# Side-chain substitutions in a minibinder against an ArsR/SmtB family regulator

The site poses a problem of mixed chemistry: a binder must cover a long, largely helical surface of aromatic and aliphatic side chains while accommodating the charged groups scattered among them. The target is a metalloregulator ArsR/SmtB family transcription factor from Metasolibacillus. All structures and outcomes here come from computational prediction, and none is a laboratory measurement.

Target sequence: MAQTAEKYDVFQAIADPTRRQILQLLAHGNQPITNISAQFAISRTAVVKHLTVLEQAQLVAAEKKGREKIYTLHVEGLKEVEDWLQYFELFWDNKLLQLQRLVEE

Starting binder sequence: SKLKEKKKEIKKIVKEMVKFDAEAFNELKDKLDSDDDDDDDEEAKKSLLELFKKYVSKKERKALPIVLRFFKKNQ

The 75-residue binder meets the target with two helices joined by an acidic loop. Together they cover target Phe11, Trp84, Phe88, Trp92 and Leu99, with salt bridges to target Glu89 and Lys95. Every substitution is in the binder. Each variant is made from, and compared with, the best design so far, called the parent.

Variant 1. Ile10→Gly with Ala24→Gln gives a large predicted loss. In the parent, binder Ile10 rests on target Leu99 and Leu102, and Ala24 on target Phe88. The variant has no reliable placement on the target. Glycine removes a hydrophobic side chain and tends to destabilize helices, a plausible cause, although the effect of the glutamine cannot be separated.

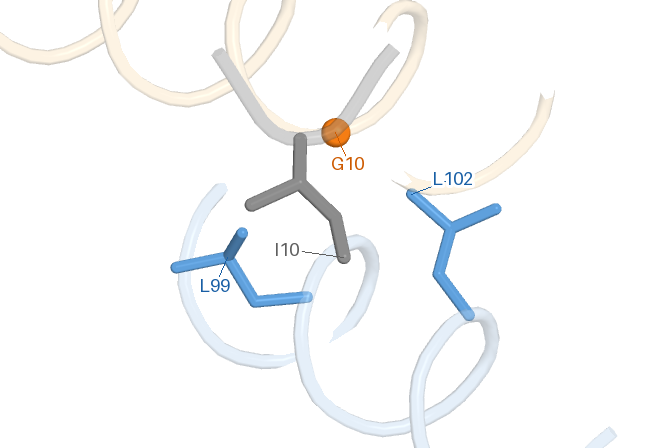
Ile10→Gly, overlaid on the parent's pose near target Leu99 and Leu102, with the old side chain gray, the new residue orange and target residues blue. These views use one predicted model apiece and draw its polar contacts as dashes; the discussion ignores those that don't recur across predictions.

Variant 2. With Lys6→Tyr, Phe20→Trp, Ala24→Leu and Leu28→Tyr, the modelled interaction gets much weaker. Binder Phe20 had fitted among target Tyr87, Phe88, Phe91 and Trp92, Leu28 had covered target Phe11 and Trp84, and Lys6 had hydrogen-bonded to the backbone of target Glu105. No dependable pose remains. Every replacement is bulkier, so crowding is possible.

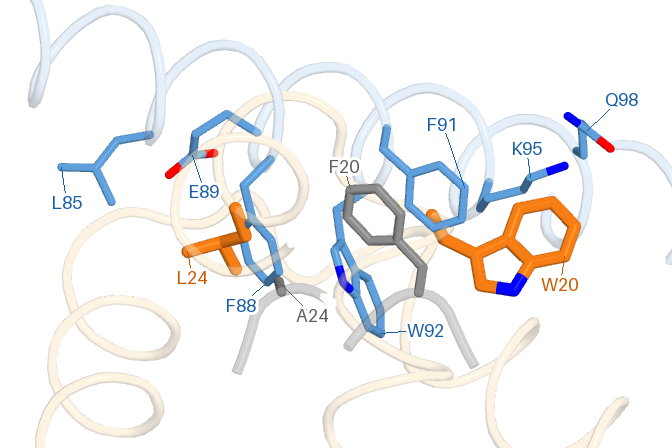
Phe20→Trp and Ala24→Leu, overlaid on the parent's pose near target Phe88, Phe91 and Trp92.

Variant 3. Phe20→His, Lys31→Ile, Leu48→Phe and Tyr55→Leu produce a large predicted loss. The complex is too uncertain for new contacts to be read. Histidine offers the target's aromatic cluster a smaller, more polar ring, while phenylalanine adds bulk where binder Leu48 met target Ala15. Either could contribute, and the other two substitutions cannot be judged here.

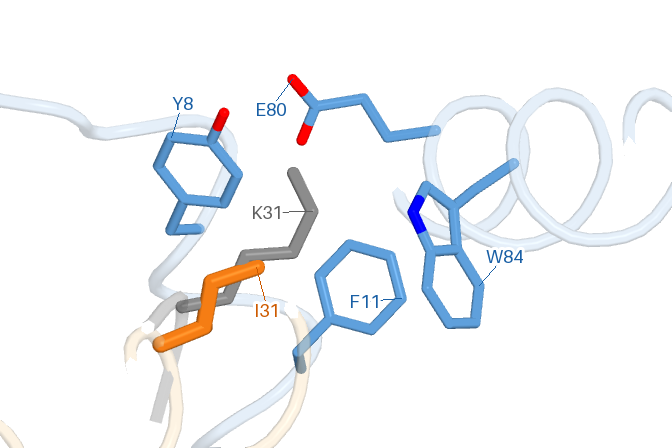
Lys31→Ile, shown with target Tyr8, Phe11, Glu80 and Trp84.

Variant 4. Ser47→Leu and Lys59→Ala weaken the modelled interaction sharply. Binder Ser47 had hydrogen-bonded to target Arg20, and Lys59 had paired with target Glu89 while lying against Trp92. Neither replacement can form those polar bonds, which may explain why the binder no longer takes up a well-defined position.

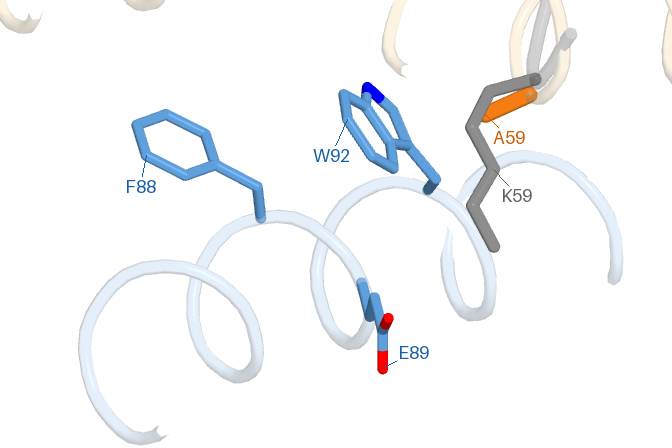
Lys59→Ala, shown with target Phe88, Glu89 and Trp92.

Variant 5. Leu51→Tyr with Glu60→Gln leads to a predicted loss. Binder Gln60 touches target Trp92 as the glutamate did, whereas Tyr51 fails to hold the contact that leucine made with target Arg20. This points tentatively to position 51, though the removal of a charge at 60 may also matter.

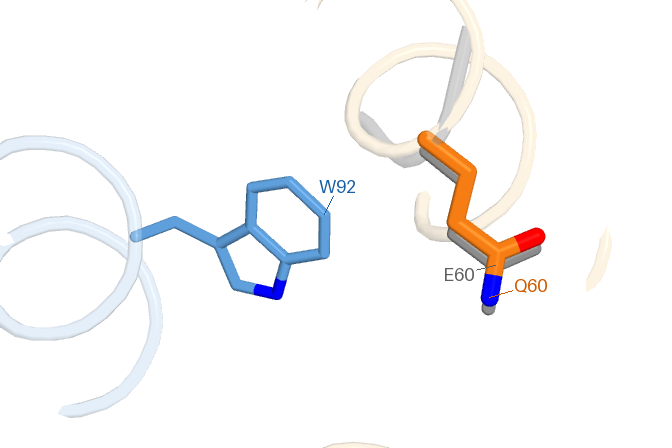
Glu60→Gln, shown with target Trp92.

Variant 6. Combining Val56→Tyr, Lys59→Leu, Glu60→Ser and Phe70→Trp makes the modelled interaction far weaker. The binding arrangement becomes uncertain. Larger rings replace the binder side chains that met target Phe88 and Val103, and leucine cannot keep the salt bridge to target Glu89. Poor fit and lost charge pairing are both credible explanations.

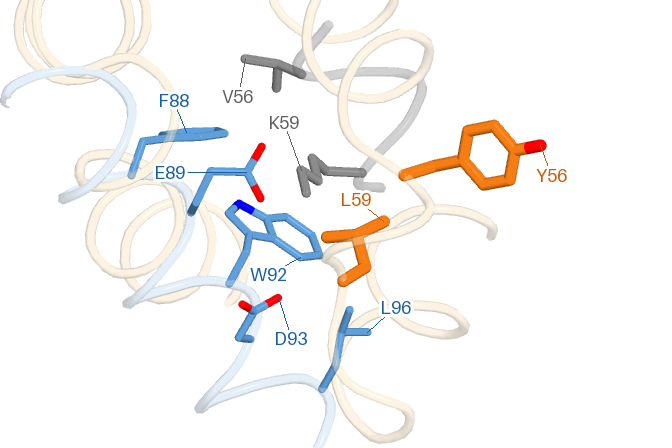
Val56→Tyr and Lys59→Leu, overlaid on the parent's pose near target Phe88, Glu89 and Trp92.

Variant 7. Ile13→Leu, Asp21→Gly, Lys45→Gly and Phe52→Gln result in a large predicted loss. Binder Leu13 keeps target Gln98 and Leu99 but loses Lys95. Binder Gly21 gives up the hydrogen bond to target Trp92, and Gln52 reaches target Trp84 but no longer Phe88. Binder Glu27 and Lys31 also stop packing against target Trp84. Thinner cover of the aromatic surface, together with a new glycine in each helix, probably accounts for the result.

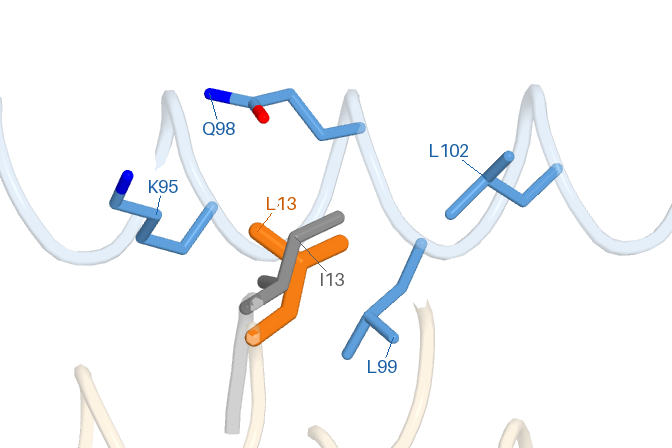
Ile13→Leu, shown with target Lys95, Gln98, Leu99 and Leu102.

Variant 8. The modelled interaction gets weaker with Lys6→Asn and Asp21→Trp. The shorter binder Asn6 loses the hydrogen bond to the backbone of target Glu105. Binder Trp21 lies against target Phe88 and Trp92, but without the aspartate's hydrogen bond. Nearby, binder Phe20 loses target Trp92 and Phe52 loses target Phe88, suggesting that the large ring displaces existing packing.

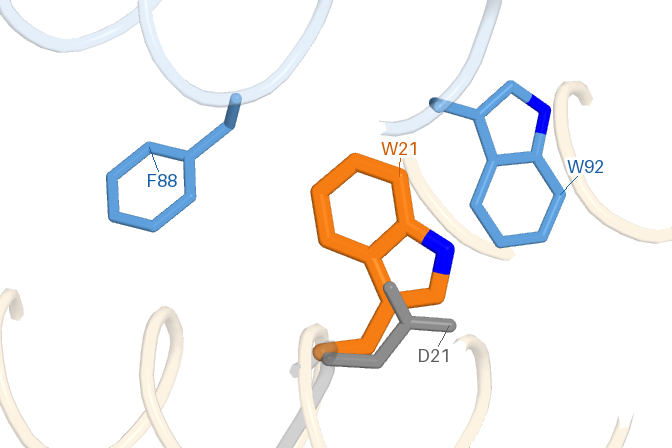
Asp21→Trp, shown with target Phe88 and Trp92.

Variant 9. Ala24→Lys with Ala63→Met gives a predicted gain. Binder Lys24 extends from target Phe88 to Trp84, and Met63 from target Trp92 to Leu99. Binder Met17 also picks up target Leu96 and Lys59 picks up target Phe88, while some peripheral packing is lost. Long, flexible side chains appear to cover surface that alanine leaves open, and the methylene groups of lysine can lie along an aromatic ring. Both substitutions are carried forward in the new parent.

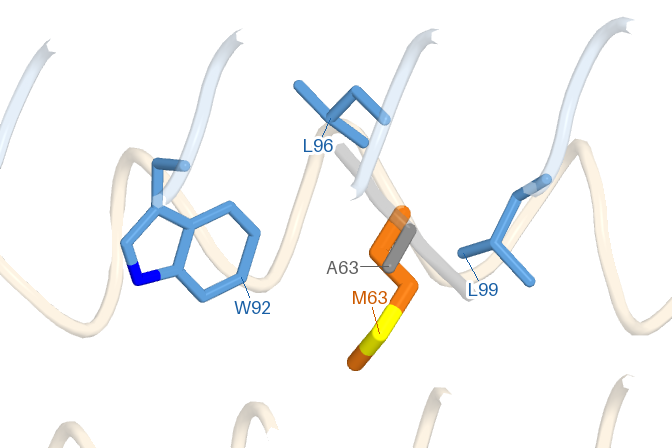
Ala63→Met, shown with target Trp92, Leu96 and Leu99.

Variant 10. A predicted loss follows from Glu16→Lys, Asp36→Lys, Leu48→Met and Lys59→Arg. Binder Arg59 keeps target Glu89 and adds a salt bridge to Asp93, and Met48 adds target Ile14. However, binder Lys16 cannot pair with target Lys95 as glutamate did, and Lys36 only grazes target Tyr8. Binder Lys31 also loses the salt bridge to target Glu80 that it makes in the parent. The charge reversal at 16 may outweigh the added contacts, but it is not tested alone.

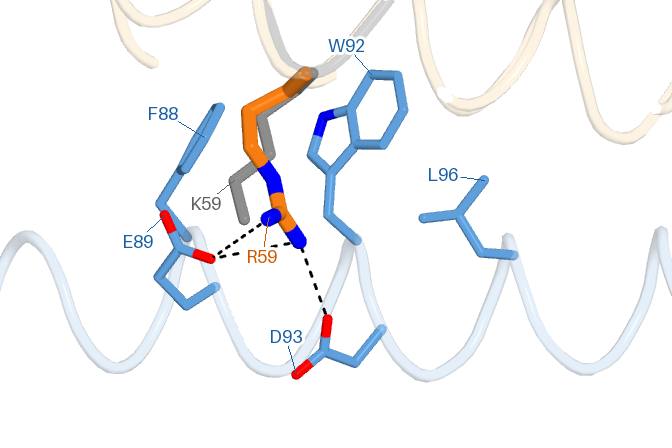
Lys59→Arg, shown with target Phe88, Glu89, Trp92 and Asp93.

Variant 11. Glu16→Ser, Phe20→Leu, Lys31→His and Phe52→Val leave the modelled interaction much weaker. No convincing complex emerges. The binder gives up both phenyl rings that bordered target Phe88, along with the charges that paired with target Lys95 and Glu80. Leucine and valine are still hydrophobic, but may be too small to fill the same space.

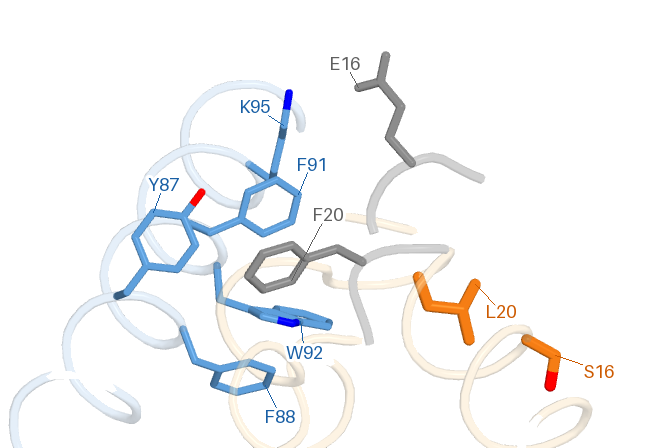
Phe20→Leu and Glu16→Ser, overlaid on the parent's pose near target Tyr87, Phe88, Phe91, Trp92 and Lys95.

Variant 12. Asp21→Ala, Lys31→Ile, Val56→Ile and Met63→Ala leave the modelled interaction about the same. Binder Ala21 loses the hydrogen bond to target Trp92, Ile56 only brushes target Phe88, and Ala63 lets go of target Trp92 and Leu99. Binder Ile31 trades its polar contacts and target Trp84 for packing on Tyr8, and keeps Phe11. The contacts do not readily explain the even result, which cautions against crediting Met63 alone for the earlier gain. The parent is retained.

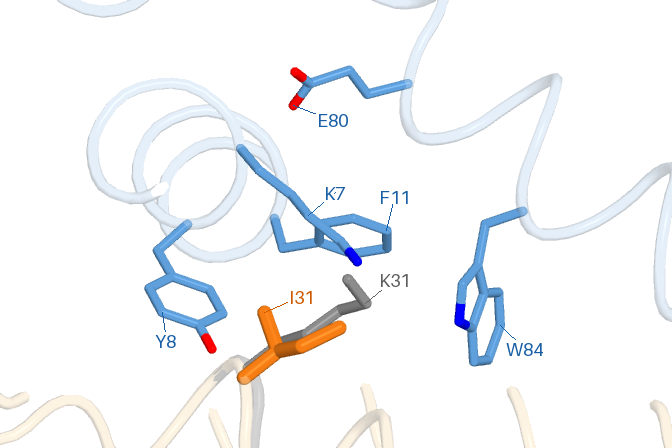
Lys31→Ile, shown with target Lys7, Tyr8, Phe11, Glu80 and Trp84.

Variant 13. Leu28→Ile and Tyr55→Asn bring a large predicted loss. Binder Ile28 still meets target Phe11 and Trp84, but Asn55 scarcely reaches target Phe88 and lacks the tyrosine's hydrogen bond to Glu89. A short polar side chain probably leaves Phe88 poorly covered. Isoleucine, branched closer to the backbone, may also fit less well than leucine despite touching the same residues.

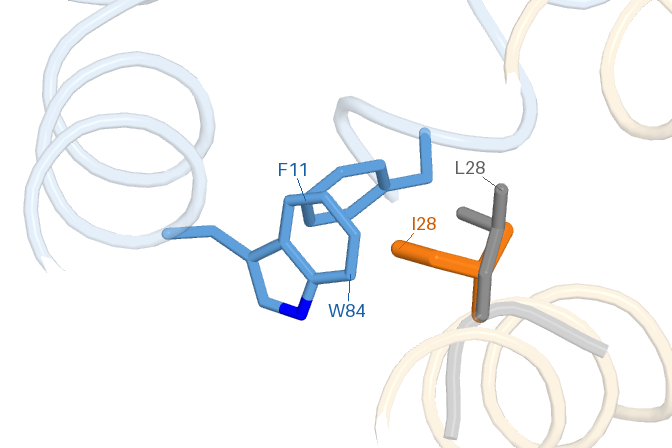
Leu28→Ile, shown with target Phe11 and Trp84.

Variant 14. With Ile13→His, Phe20→His, Leu28→Val and Lys62→Met, the predicted loss is large. The model finds no trustworthy pose. Binder Lys62 has no stable contact in the parent, so the likelier causes are the other substitutions, which put polar or smaller groups against target Leu99, the aromatic cluster and Phe11.

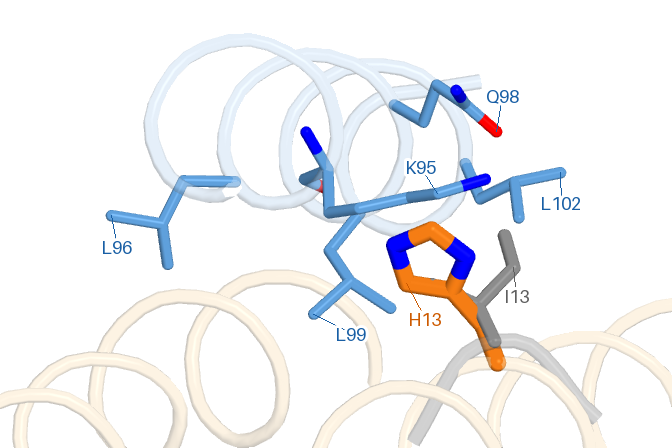
Ile13→His, overlaid on the parent's pose near target Lys95, Gln98 and Leu99.

Variant 15. Lys31→Ile with Lys72→Arg makes no appreciable predicted difference. Binder position 72 stays clear of the target with either residue. Binder Ile31 keeps target Phe11 and the backbone hydrogen bond to Gln12, while losing Trp84 and the salt bridge to Glu80. That bridge therefore seems dispensable, in agreement with variant 12. The parent stays.

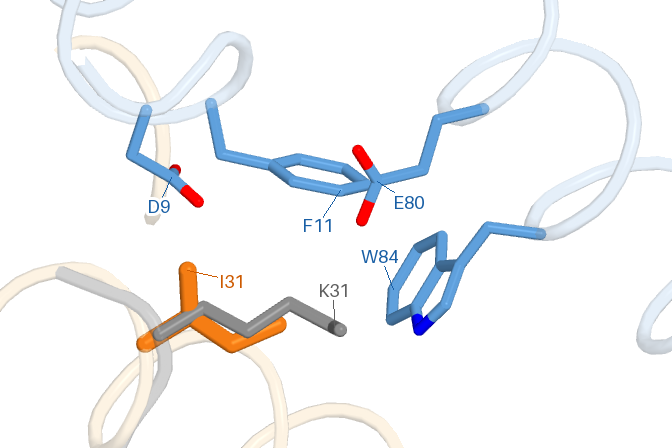
Lys31→Ile, shown with target Asp9, Phe11, Glu80 and Trp84.

Variant 16. Ile13→Ser, Glu16→Gly, Leu32→Glu and Lys59→Ile greatly weaken the modelled interaction. The binder's position is again unresolved. It loses the partners of target Lys95 and Glu89, and polar groups replace the hydrophobic side chains that met target Leu99 and Phe11. The damage is probably spread along the interface.

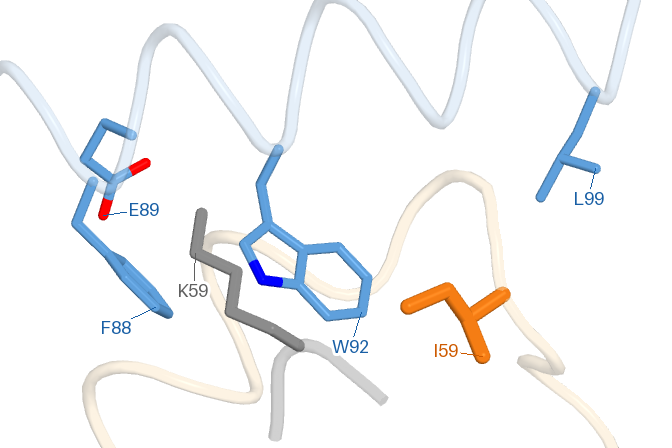
Lys59→Ile, overlaid on the parent's pose near target Phe88, Glu89 and Trp92.

Variant 17. Ile13→Leu, Asp21→Ser, Tyr55→Leu and Ile66→Leu make the modelled interaction stronger. Binder Leu13 adds target Gln98 to Lys95 and Leu99, and Leu66 shifts from target Val103 to Leu99 and Gln100. Binder Ser21 keeps the hydrogen bond to target Trp92 without placing a charge beside the aromatic rings. Binder Leu55 still covers target Phe88, so the tyrosine's bond to Glu89 appears unnecessary. The gain comes despite binder Met17 losing target Leu96 and Leu99, and no single substitution can be credited. Ile13→Leu and Tyr55→Leu also occur in variants 7 and 3, whose losses may thus stem from the accompanying changes. All four substitutions are carried forward.

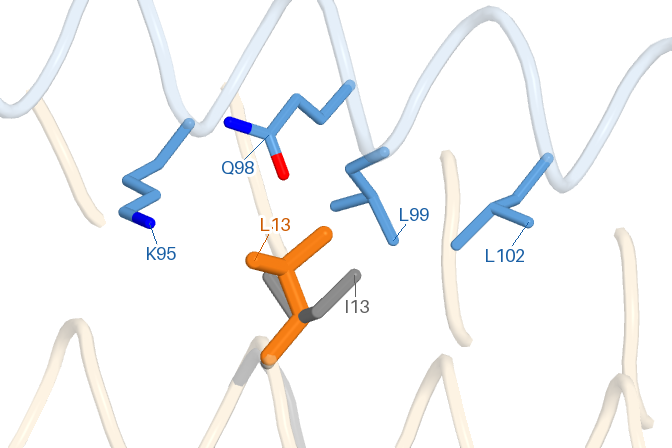
Ile13→Leu, shown with target Lys95, Gln98, Leu99 and Leu102.

Variant 17 is the best design overall, with a confidently modelled interface and a predicted gain over the start. It carries Ile13→Leu, Asp21→Ser, Ala24→Lys, Tyr55→Leu, Ala63→Met and Ile66→Leu.

Final binder sequence: SKLKEKKKEIKKLVKEMVKFSAEKFNELKDKLDSDDDDDDDEEAKKSLLELFKKLVSKKERKMLPLVLRFFKKNQ

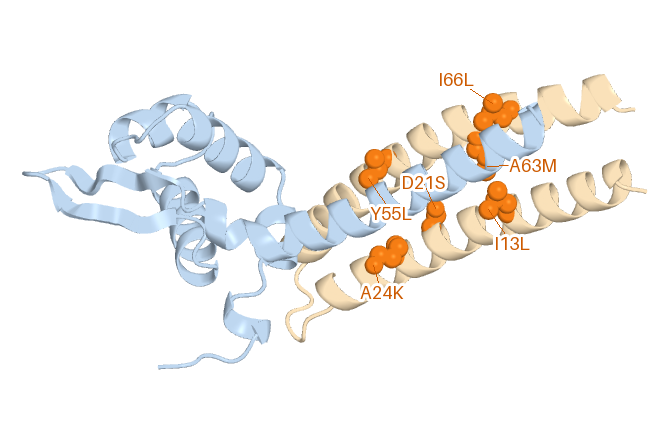
The final complex, with the target pale blue, the binder pale orange and the side chains that differ from the start as orange spheres.

The predictions favor continuous, closely fitted cover of the target's hydrophobic surface, although most of the evidence comes from combined substitutions. On the binder, Phe20, Leu28 and Phe52 appear to carry the aromatic region formed by target Phe11, Trp84, Tyr87, Phe88, Phe91 and Trp92, since every variant that replaces one of them shows a large predicted loss. Target Phe88 is further covered by a long side chain at binder position 24 and a sizeable nonpolar one at 55. Around target Leu99, the favored binder residues are Ile10, Leu13, Leu66 and, less certainly, Met63.

Among the binder's polar groups, the predictions favor keeping Lys59 opposite target Glu89, Glu16 opposite target Lys95, Ser47 beside target Arg20 and Lys6 near the target's C-terminal backbone. Binder position 21 suits a small residue, with serine retaining the bond to target Trp92, while 31 accepts lysine or isoleucine. The predictions weigh against glycine in the helices, larger rings at already packed positions, short or polar replacements for the main hydrophobic side chains, and a positive charge facing target Lys95.